# Designing a minibinder against a Mortierellaceae cyclin

Target cyclin sequence: MERRHELVLSATQLSSSVILLSLKYIQKLLKNNPKIHGQQGSEFRLFTVSLMLANKFLDDNTFTNKTWSEVTGINVKEINVMEMEFLNQVQFSLFVSEAEYLDWLHSLENWLKQQSQTQGPVQ

Starting binder sequence: MSKEISKEEKAGKILAEVYLLYGLASLLAEDIAKRLGLKYRVILEQLSPNSYKITIIFSDDDDDDDDEDIIIIYIN

Here is the predicted structure of the unmutated complex.
Amino acid sequence: MERRHELVLSATQLSSSVILLSLKYIQKLLKNNPKIHGQQGSEFRLFTVSLMLANKFLDDNTFTNKTWSEVTGINVKEINVMEMEFLNQVQFSLFVSEAEYLDWLHSLENWLKQQSQTQGPVQ
Amino acid sequence: MSKEISKEEKAGKILAEVYLLYGLASLLAEDIAKRLGLKYRVILEQLSPNSYKITIIFSDDDDDDDDEDIIIIYIN
């Protein structure tokens, strides 16, 4: 019997800056680890940890690891391990400079242009 | 004076931020899906004038949709 995982993360309590930073943390992790091994649900855990770290880095109103455990259904010991592994894989590089941010936006613009030019509208 | 443009300009600014997040989430979801051998879809919905929902769906390469992981992000 297969299970569907639905991440019930209310980003309404998290600012767009926290969400944006969490996506950047995932991008950093993927760049630093070109071979990602995972089971089903690895993407759910990845988003959970990246949001948790971005929330802690940017906000005064942060959730504890126990709270993240309660919201996600992942036990707190596993949350703690995942957090440490994520931090190690990004080498504790949680600061994102304005230059890095602008470069990231530029790569998005290039990706969007490539989709309209090289992929073309097929239909 | 910018009073009238502040309301329409704020609505346009929020929409621009949402489309930025939608684009970055889509780019990232594609990278994740390629690395993990998954299919992906990203859906943007407007819930109200200042409220949006981004849904990221990852599924296995088989045609059965019972085994999906869904990430939902609400933006106000």
């Amino acid at each position: 019997m297969e299970r569907r995982h639905e991440l019930v993360l209310s980003a309404t309590q998290l600012s767009s800056s926290v969400i944006l930073l969490s996506l950047k943390y995932i991008q950093k992790l993927l760049k630093n680890n070109p071979k990602i091994h995972g089971q089903q649900g690895s993407e759910f855990r990845l988003f959970t940890v990246s949001l948790m770290l971005a929330n802690k880095f940017l906000d005064d109103n942060t959730f504890t690891n126990k709270t993240w455990s309660e919201v996600t259904g992942i036990n707190v010991k596993e949350i703690n391990v995942m957090e440490m592994e994520f931090l190690n894989q990004v080498q504790f590089s949680l600061f994102v400079s304005e230059a890095e941010y602008l470069d990231w936006l530029h790569s998005l613009e290039n990706w969007l242009k490539q989709q309209s030019q090289t992929q073309g509208p097929v239909q | 004076m910018s009073k009238e443009i502040s309301k329409e300009e704020k609505a346009g600014k929020i929409l621009a931020e949402v489309y930025l997040l939608y684009g970055l989430a889509s780019l990232l979801a594609e990278d994740i899906a390629k690395r993990l051998g998954l299919k992906y879809r990203v859906i943007l919905e407007q819930l109200s004038p200042n409220s949006y929902k981004i849904t990221i769906i990852f599924s296995d390469d088989d045609d059965d949709d019972d085994d999906e992981d869904i990430i939902i992000i609400y933006i106000n």

All structures and binding effects described here are computed predictions rather than measurements.

## Design 1

The starting binder is the first reference. Its helix residue L21 packs against target S16, I19 and L20, while its loop residue D60 has no steady contact. What do the mutations L21I and D60P do?

Result: The modelled interface improves, and this design becomes the reference. I21 keeps the same partners, P60 stays unengaged, and binder L20 now meets target L20. Isoleucine may fit better, or proline may stiffen the loop; the two cannot be separated.

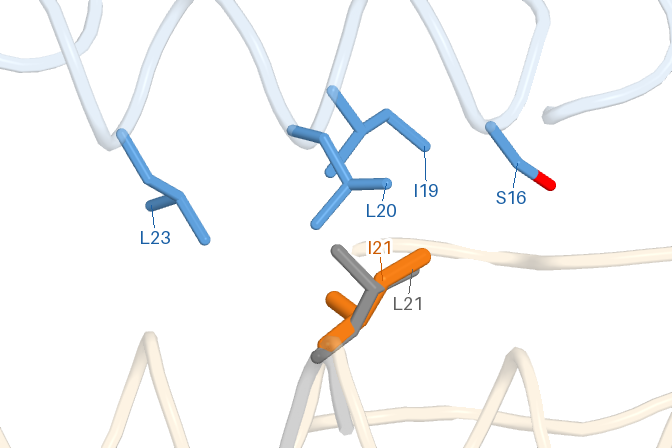
L21I beside target S16, I19, L20 and L23, with the old side chain gray, the new one orange and target residues blue. Each close-up shows one of several predicted models, with close polar atoms joined by dashes; the text follows the consensus of the predictions, so the two can differ.

## Design 2

Binder I21 occupies that same patch, and strand residue D69 hydrogen-bonds to target H5 near E43. How do I21R and D69E fare?

Result: This is a far poorer predicted binder, with no reliable pose, so the reference stays. Placing a charge in a largely hydrophobic patch is a plausible cause, though the longer acid could contribute.

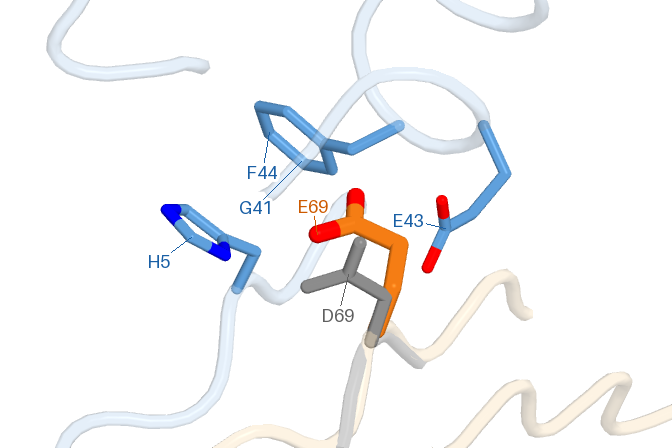
D69E, overlaid on the reference pose, with target H5, G41, E43 and F44.

## Design 3

Binder L28 rests on target L23, I26 and Q27, while I72 pairs its backbone with target L7 and L9. What follows from L28F and I72L?

Result: Predicted binding falls sharply, and no dependable pose emerges. Phenylalanine may crowd the helices, or leucine may suit the strand less than β-branched isoleucine.

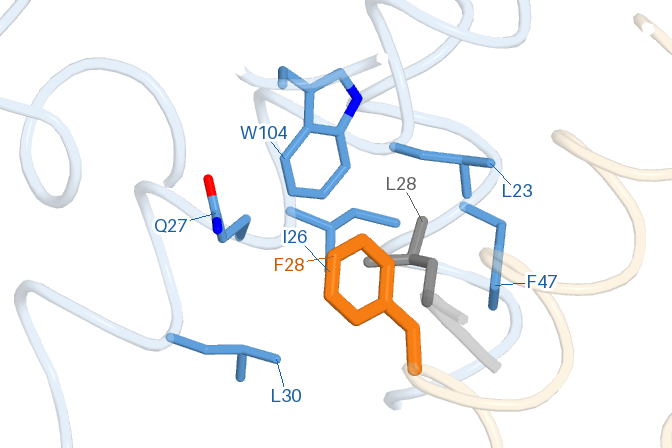
L28F among target L23, I26, Q27, L30, F47 and W104.

## Design 4

Binder L24 packs on target W104 and L108, and binder L36 on target I36 and H37. What happens with L24M and L36F?

Result: The pair is expected to enhance affinity, and this design becomes the reference. M24 adds target L20 and L105, while F36 spans target H37, G38, S42, E43 and L46. Broader packing at either site could explain the gain.

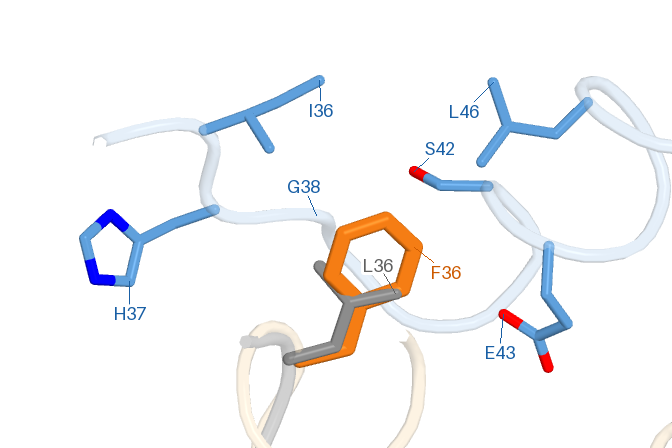
L36F with target I36, H37, G38, S42, E43 and L46.

## Design 5

Binder A16 has no steady contact; I70 packs on target R3 and pairs with the H5 and L7 backbone. Do A16R and I70T help?

Result: The modelled interface deteriorates, and both mutations are dropped. R16 forms a salt bridge with target E109, but M24 loses target L20 and L105, suggesting a shifted helix. T70 keeps the pairing without the R3 contact.

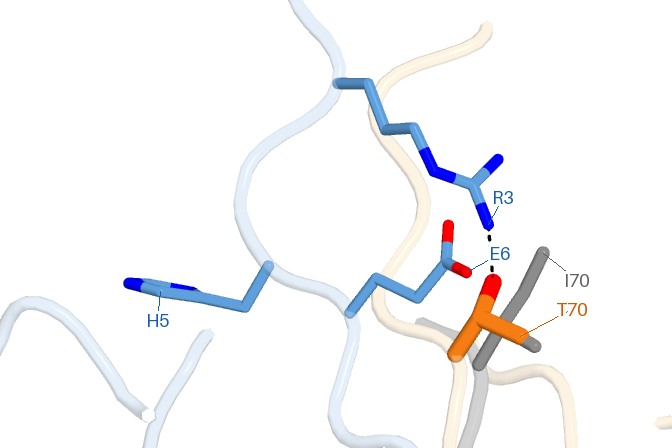
I70T beside target R3, H5 and E6.

## Design 6

Binder I56 touches target F47, and I70 lies along the target's N-terminal strand. What about I56L with I70T?

Result: Predicted binding is about the same, leaving the reference in place. L56 still meets F47, so either aliphatic shape seems adequate. T70 only grazes target H5 and E6.

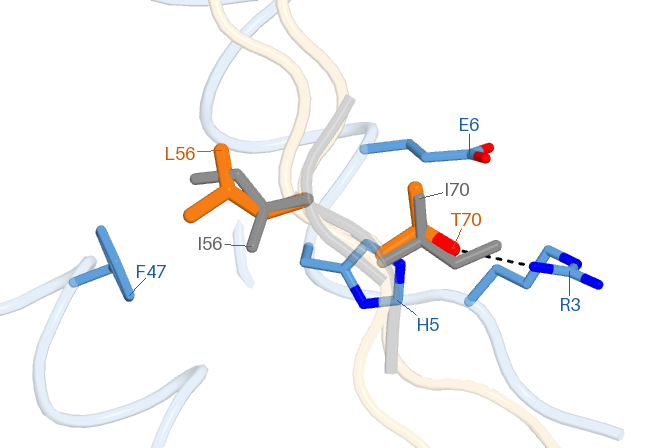
I70T and I56L with target R3, H5, E6 and F47.

## Design 7

Binder K53 makes no lasting contact. What changes when K53R accompanies I70T, at the position touching target R3?

Result: The modelled interface holds level, and neither mutation is kept. R53 remains unengaged, and T70 preserves backbone pairing. With I70T tolerated twice, A16R is the likelier liability in design 5.

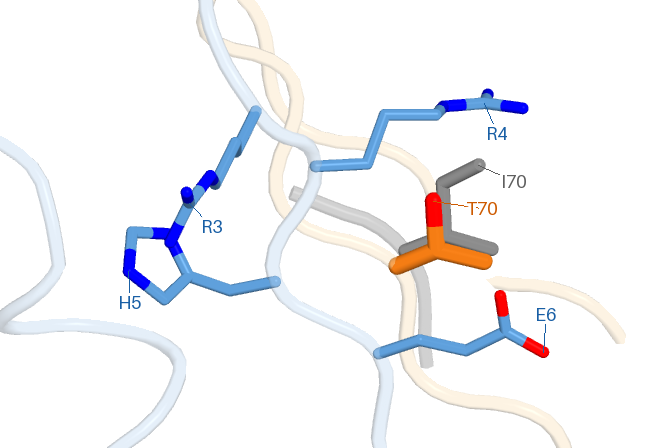
I70T near target R3, R4, H5 and E6.

## Design 8

Binder A25 just brushes target L23, and A16 has no regular partner. How does A16R combine with A25L?

Result: The combination is expected to reduce affinity and is set aside. L25 packs on target L23 and F47, and R16 again bridges to E109. Yet M24 again loses target L20 and L105, and S26 loses W111, so the new contacts may come at the expense of helix seating.

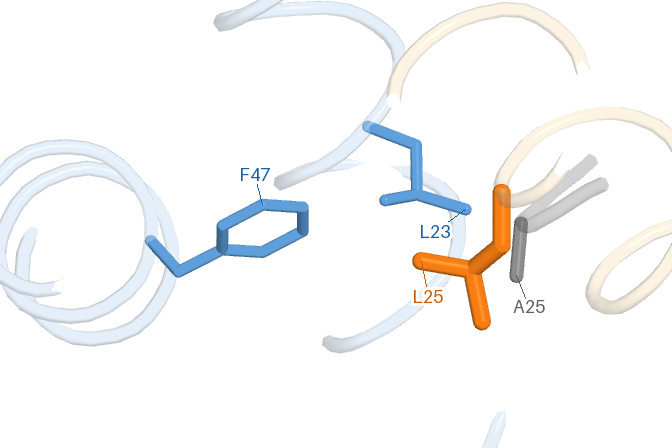
A25L beside target L23 and F47.

## Design 9

Binder E17 hydrogen-bonds to target S16, and L27 packs against target S107, L108 and W111. What is the effect of E17A and L27S?

Result: The modelled interface deteriorates badly. A17 hardly reaches S16, and S27 has no steady partner. Losing the hydrogen bond, the hydrophobic packing or both probably accounts for this.

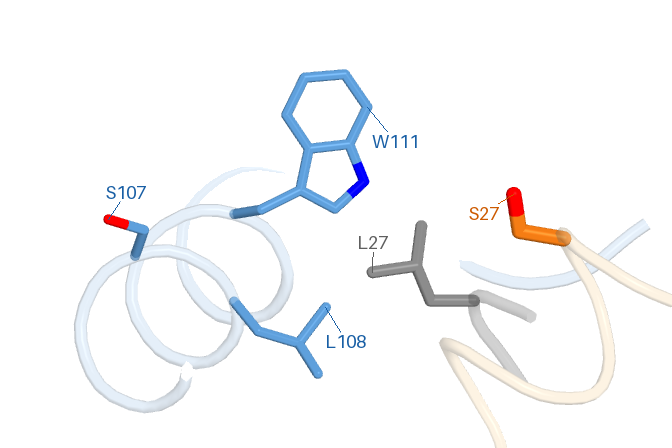
L27S with target S107, L108 and W111.

## Design 10

Binder G23 lightly touches target L108 and W111, while F58 packs on target E43 and F47. Where do G23L and F58N lead?

Result: They give a much poorer predicted binder in a different pose, with neither new residue in steady contact. Leucine may not fit where glycine allowed close approach, and asparagine cannot replace an aromatic surface.

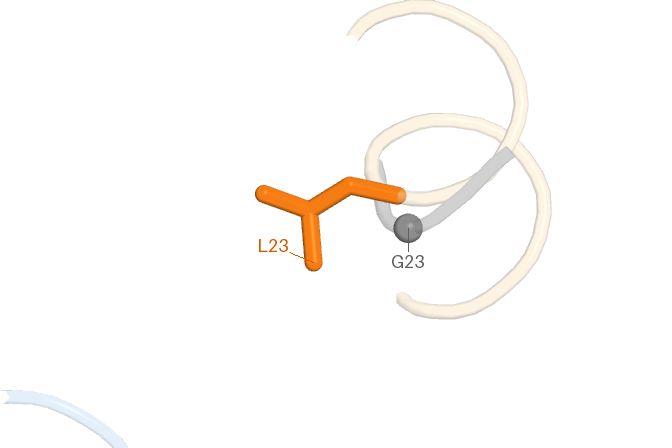
G23L, with the reference binder overlaid on the variant's pose and no target residue near enough to draw.

## Design 11

Binder E17 hydrogen-bonds to target S16; I72 packs on target V8 and pairs with L7 and L9. How do E17L and I72V compare?

Result: Expected affinity drops steeply. V72 retains those contacts, whereas L17 touches S16 without the hydrogen bond. As in design 9, losing the glutamate is a suspect, though it is never changed alone.

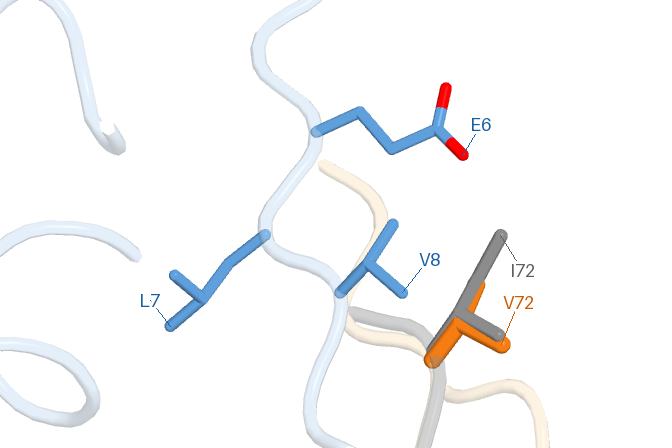
I72V alongside target E6, L7 and V8.

## Design 12

Binder R35 hydrogen-bonds to the backbone of target L30 and N33, and D67 has a backbone hydrogen bond with target Q40. What do R35L and D67Y bring?

Result: Predicted affinity hardly moves, so the reference stands. L35 packs on target L30, and Y67 on R3 and Q40. The lost hydrogen bonds appear dispensable, or are offset by packing.

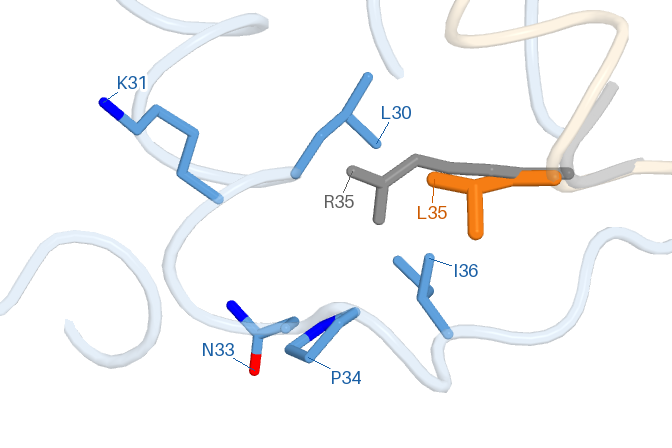
R35L near target L30, K31, N33, P34 and I36.

## Design 13

Binder E30 packs against and hydrogen-bonds to target W111, while I71 contacts target L7 and F47. What comes of E30K and I71L?

Result: This design is a poorer predicted binder. L71 keeps both partners, but K30 disengages. Lysine cannot accept a hydrogen bond from tryptophan, making E30K the likelier cause.

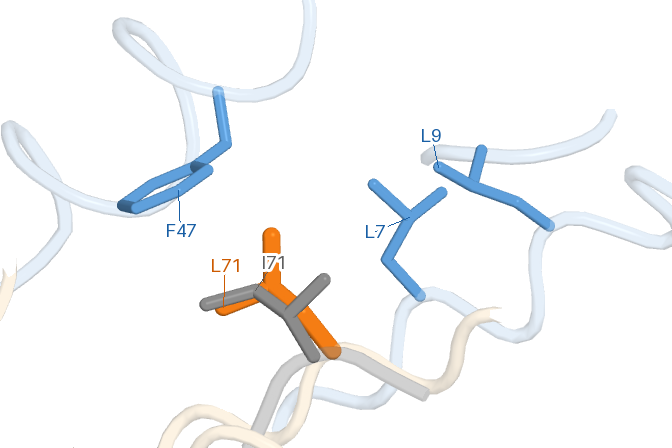
I71L with target L7, L9 and F47.

## Design 14

Binder M24 contacts target L20, W104, L105 and L108, and I71 sits against target L7 and F47. What if they change through M24I and I71Y?

Result: A large loss of affinity is predicted. I24 exchanges target L20 and L105 for L23, Y71 keeps the same partners, and binder L27 loses L108. Branching in the helix or extra bulk on the strand may disturb the fit.

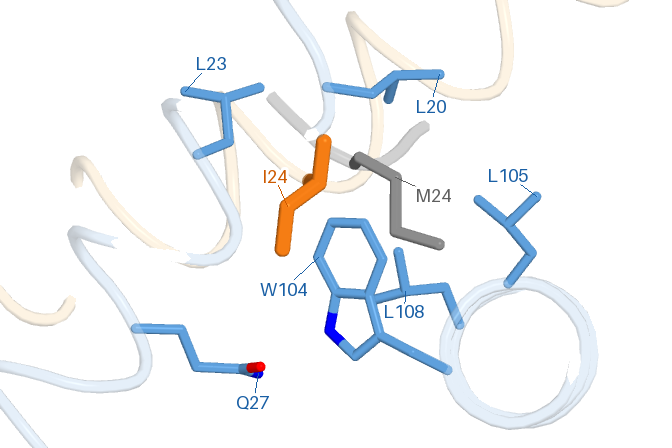
M24I among target L20, L23, Q27, W104, L105 and L108.

## Design 15

Binder M24 has those four hydrophobic partners, and D69 hydrogen-bonds to target H5 and G41 near the like-charged E43. How do M24L and D69N perform?

Result: The modelled interface is comparable, and the reference is retained. L24 touches only target W104 and L108, while N69 hydrogen-bonds to E43. Either methionine's extra reach matters little, or relieving the repulsion compensates.

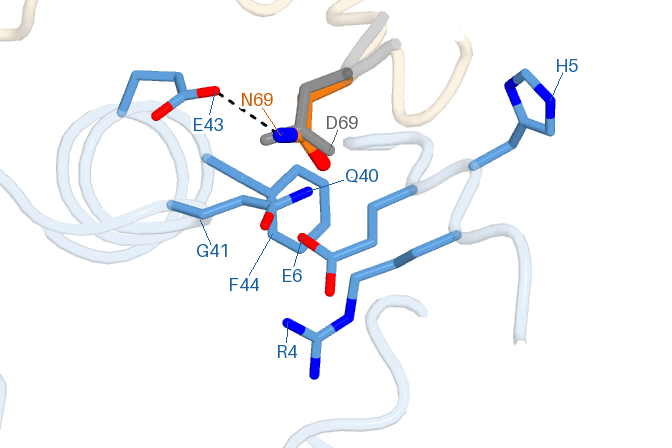
D69N with target R4, H5, E6, Q40, G41, E43 and F44.

## Design 16

Binder L20 touches target L20, and F36 covers target H37, G38, S42, E43 and L46. What do L20Y and F36L yield?

Result: Predicted binding is far weaker. Y20 adds target L105, L108 and E109 as M24 and L27 lose contacts, while L36 retains only G38. Earlier references had leucine at 36, so crowding by tyrosine seems more likely to be responsible.

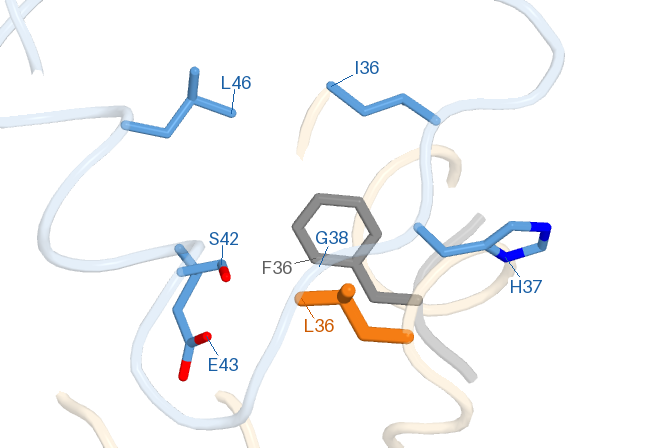
F36L beside target I36, H37, G38, S42, E43 and L46.

## Design 17

Binder R35 contacts target L30, N33 and I36, next to F36 on the H37–L46 patch. What happens with R35I and F36E?

Result: Expected affinity is essentially unchanged, and neither mutation is adopted. I35 packs on target L30 and I36; E36 touches target I36 and lies near E43. The contacts do not explain why this loss of packing and added repulsion cost so little.

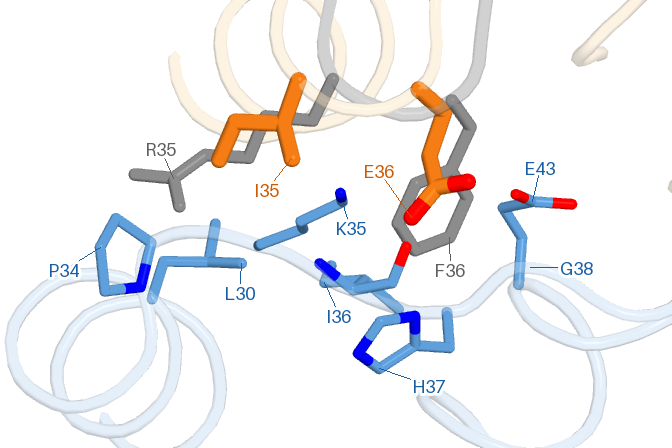
F36E and R35I with target L30, P34, K35, I36, H37, G38 and E43.

## Design 18

Binder M24 lies against target L20, W104, L105 and L108, and E30 hydrogen-bonds to target W111. What is the outcome of M24K and E30N?

Result: The modelled interface deteriorates. K24 keeps only W104 and L108, and N30, along with binder S26 and L27, loses W111. A charge among hydrophobic residues and a shorter side chain at 30 could each contribute.

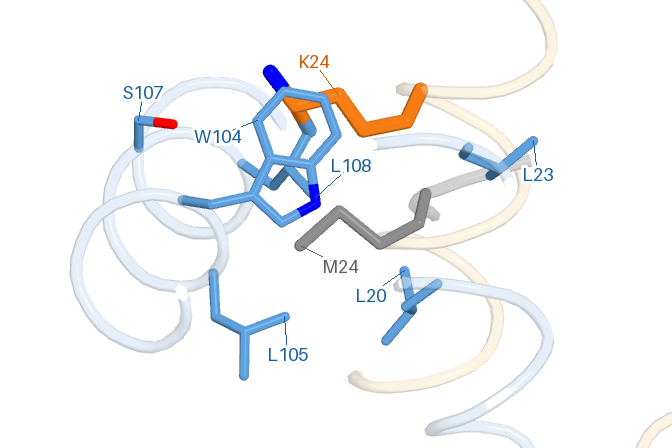
M24K among target L20, L23, W104, L105, S107 and L108.

## What this target wants

Design 4, carrying L21I, D60P, L24M and L36F, is the best predicted binder overall.

Final binder sequence: MSKEISKEEKAGKILAEVYLIYGMASLLAEDIAKRFGLKYRVILEQLSPNSYKITIIFSPDDDDDDDEDIIIIYIN

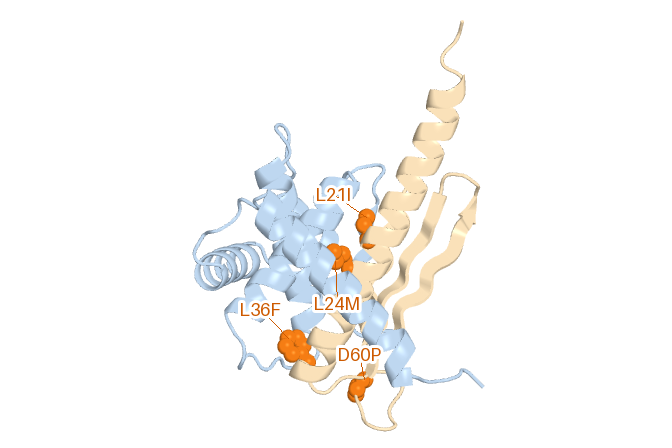
The final complex, with the target pale blue, the binder pale orange and side chains that differ from the start as orange spheres.

Because the mutations come in pairs, preferences at single positions are inferences. The predictions favor a binder helix with a closely fitting hydrophobic face: isoleucine at 21 against target I19 and L20, methionine or leucine at 24 against W104 and L108, and leucines at 20, 27 and 28. They also favor glycine at 23 and glutamates at 17 and 30, which hydrogen-bond to target S16 and W111.

In the sheet, they favor backbone pairing with target H5, L7 and L9, isoleucine at 71 and 72, and hydrophobic cover for target F47 from binder positions 56, 58 and 71. Binder positions 35, 36, 53, 67 and 70 appear more permissive.

The models argue against charges at 21 or 24, arginine at 16, small polar residues at 27 or 58, and added bulk at 20, 23, 25, 28 or 71. An extra contact seems of little value if it unseats the rest of the helix.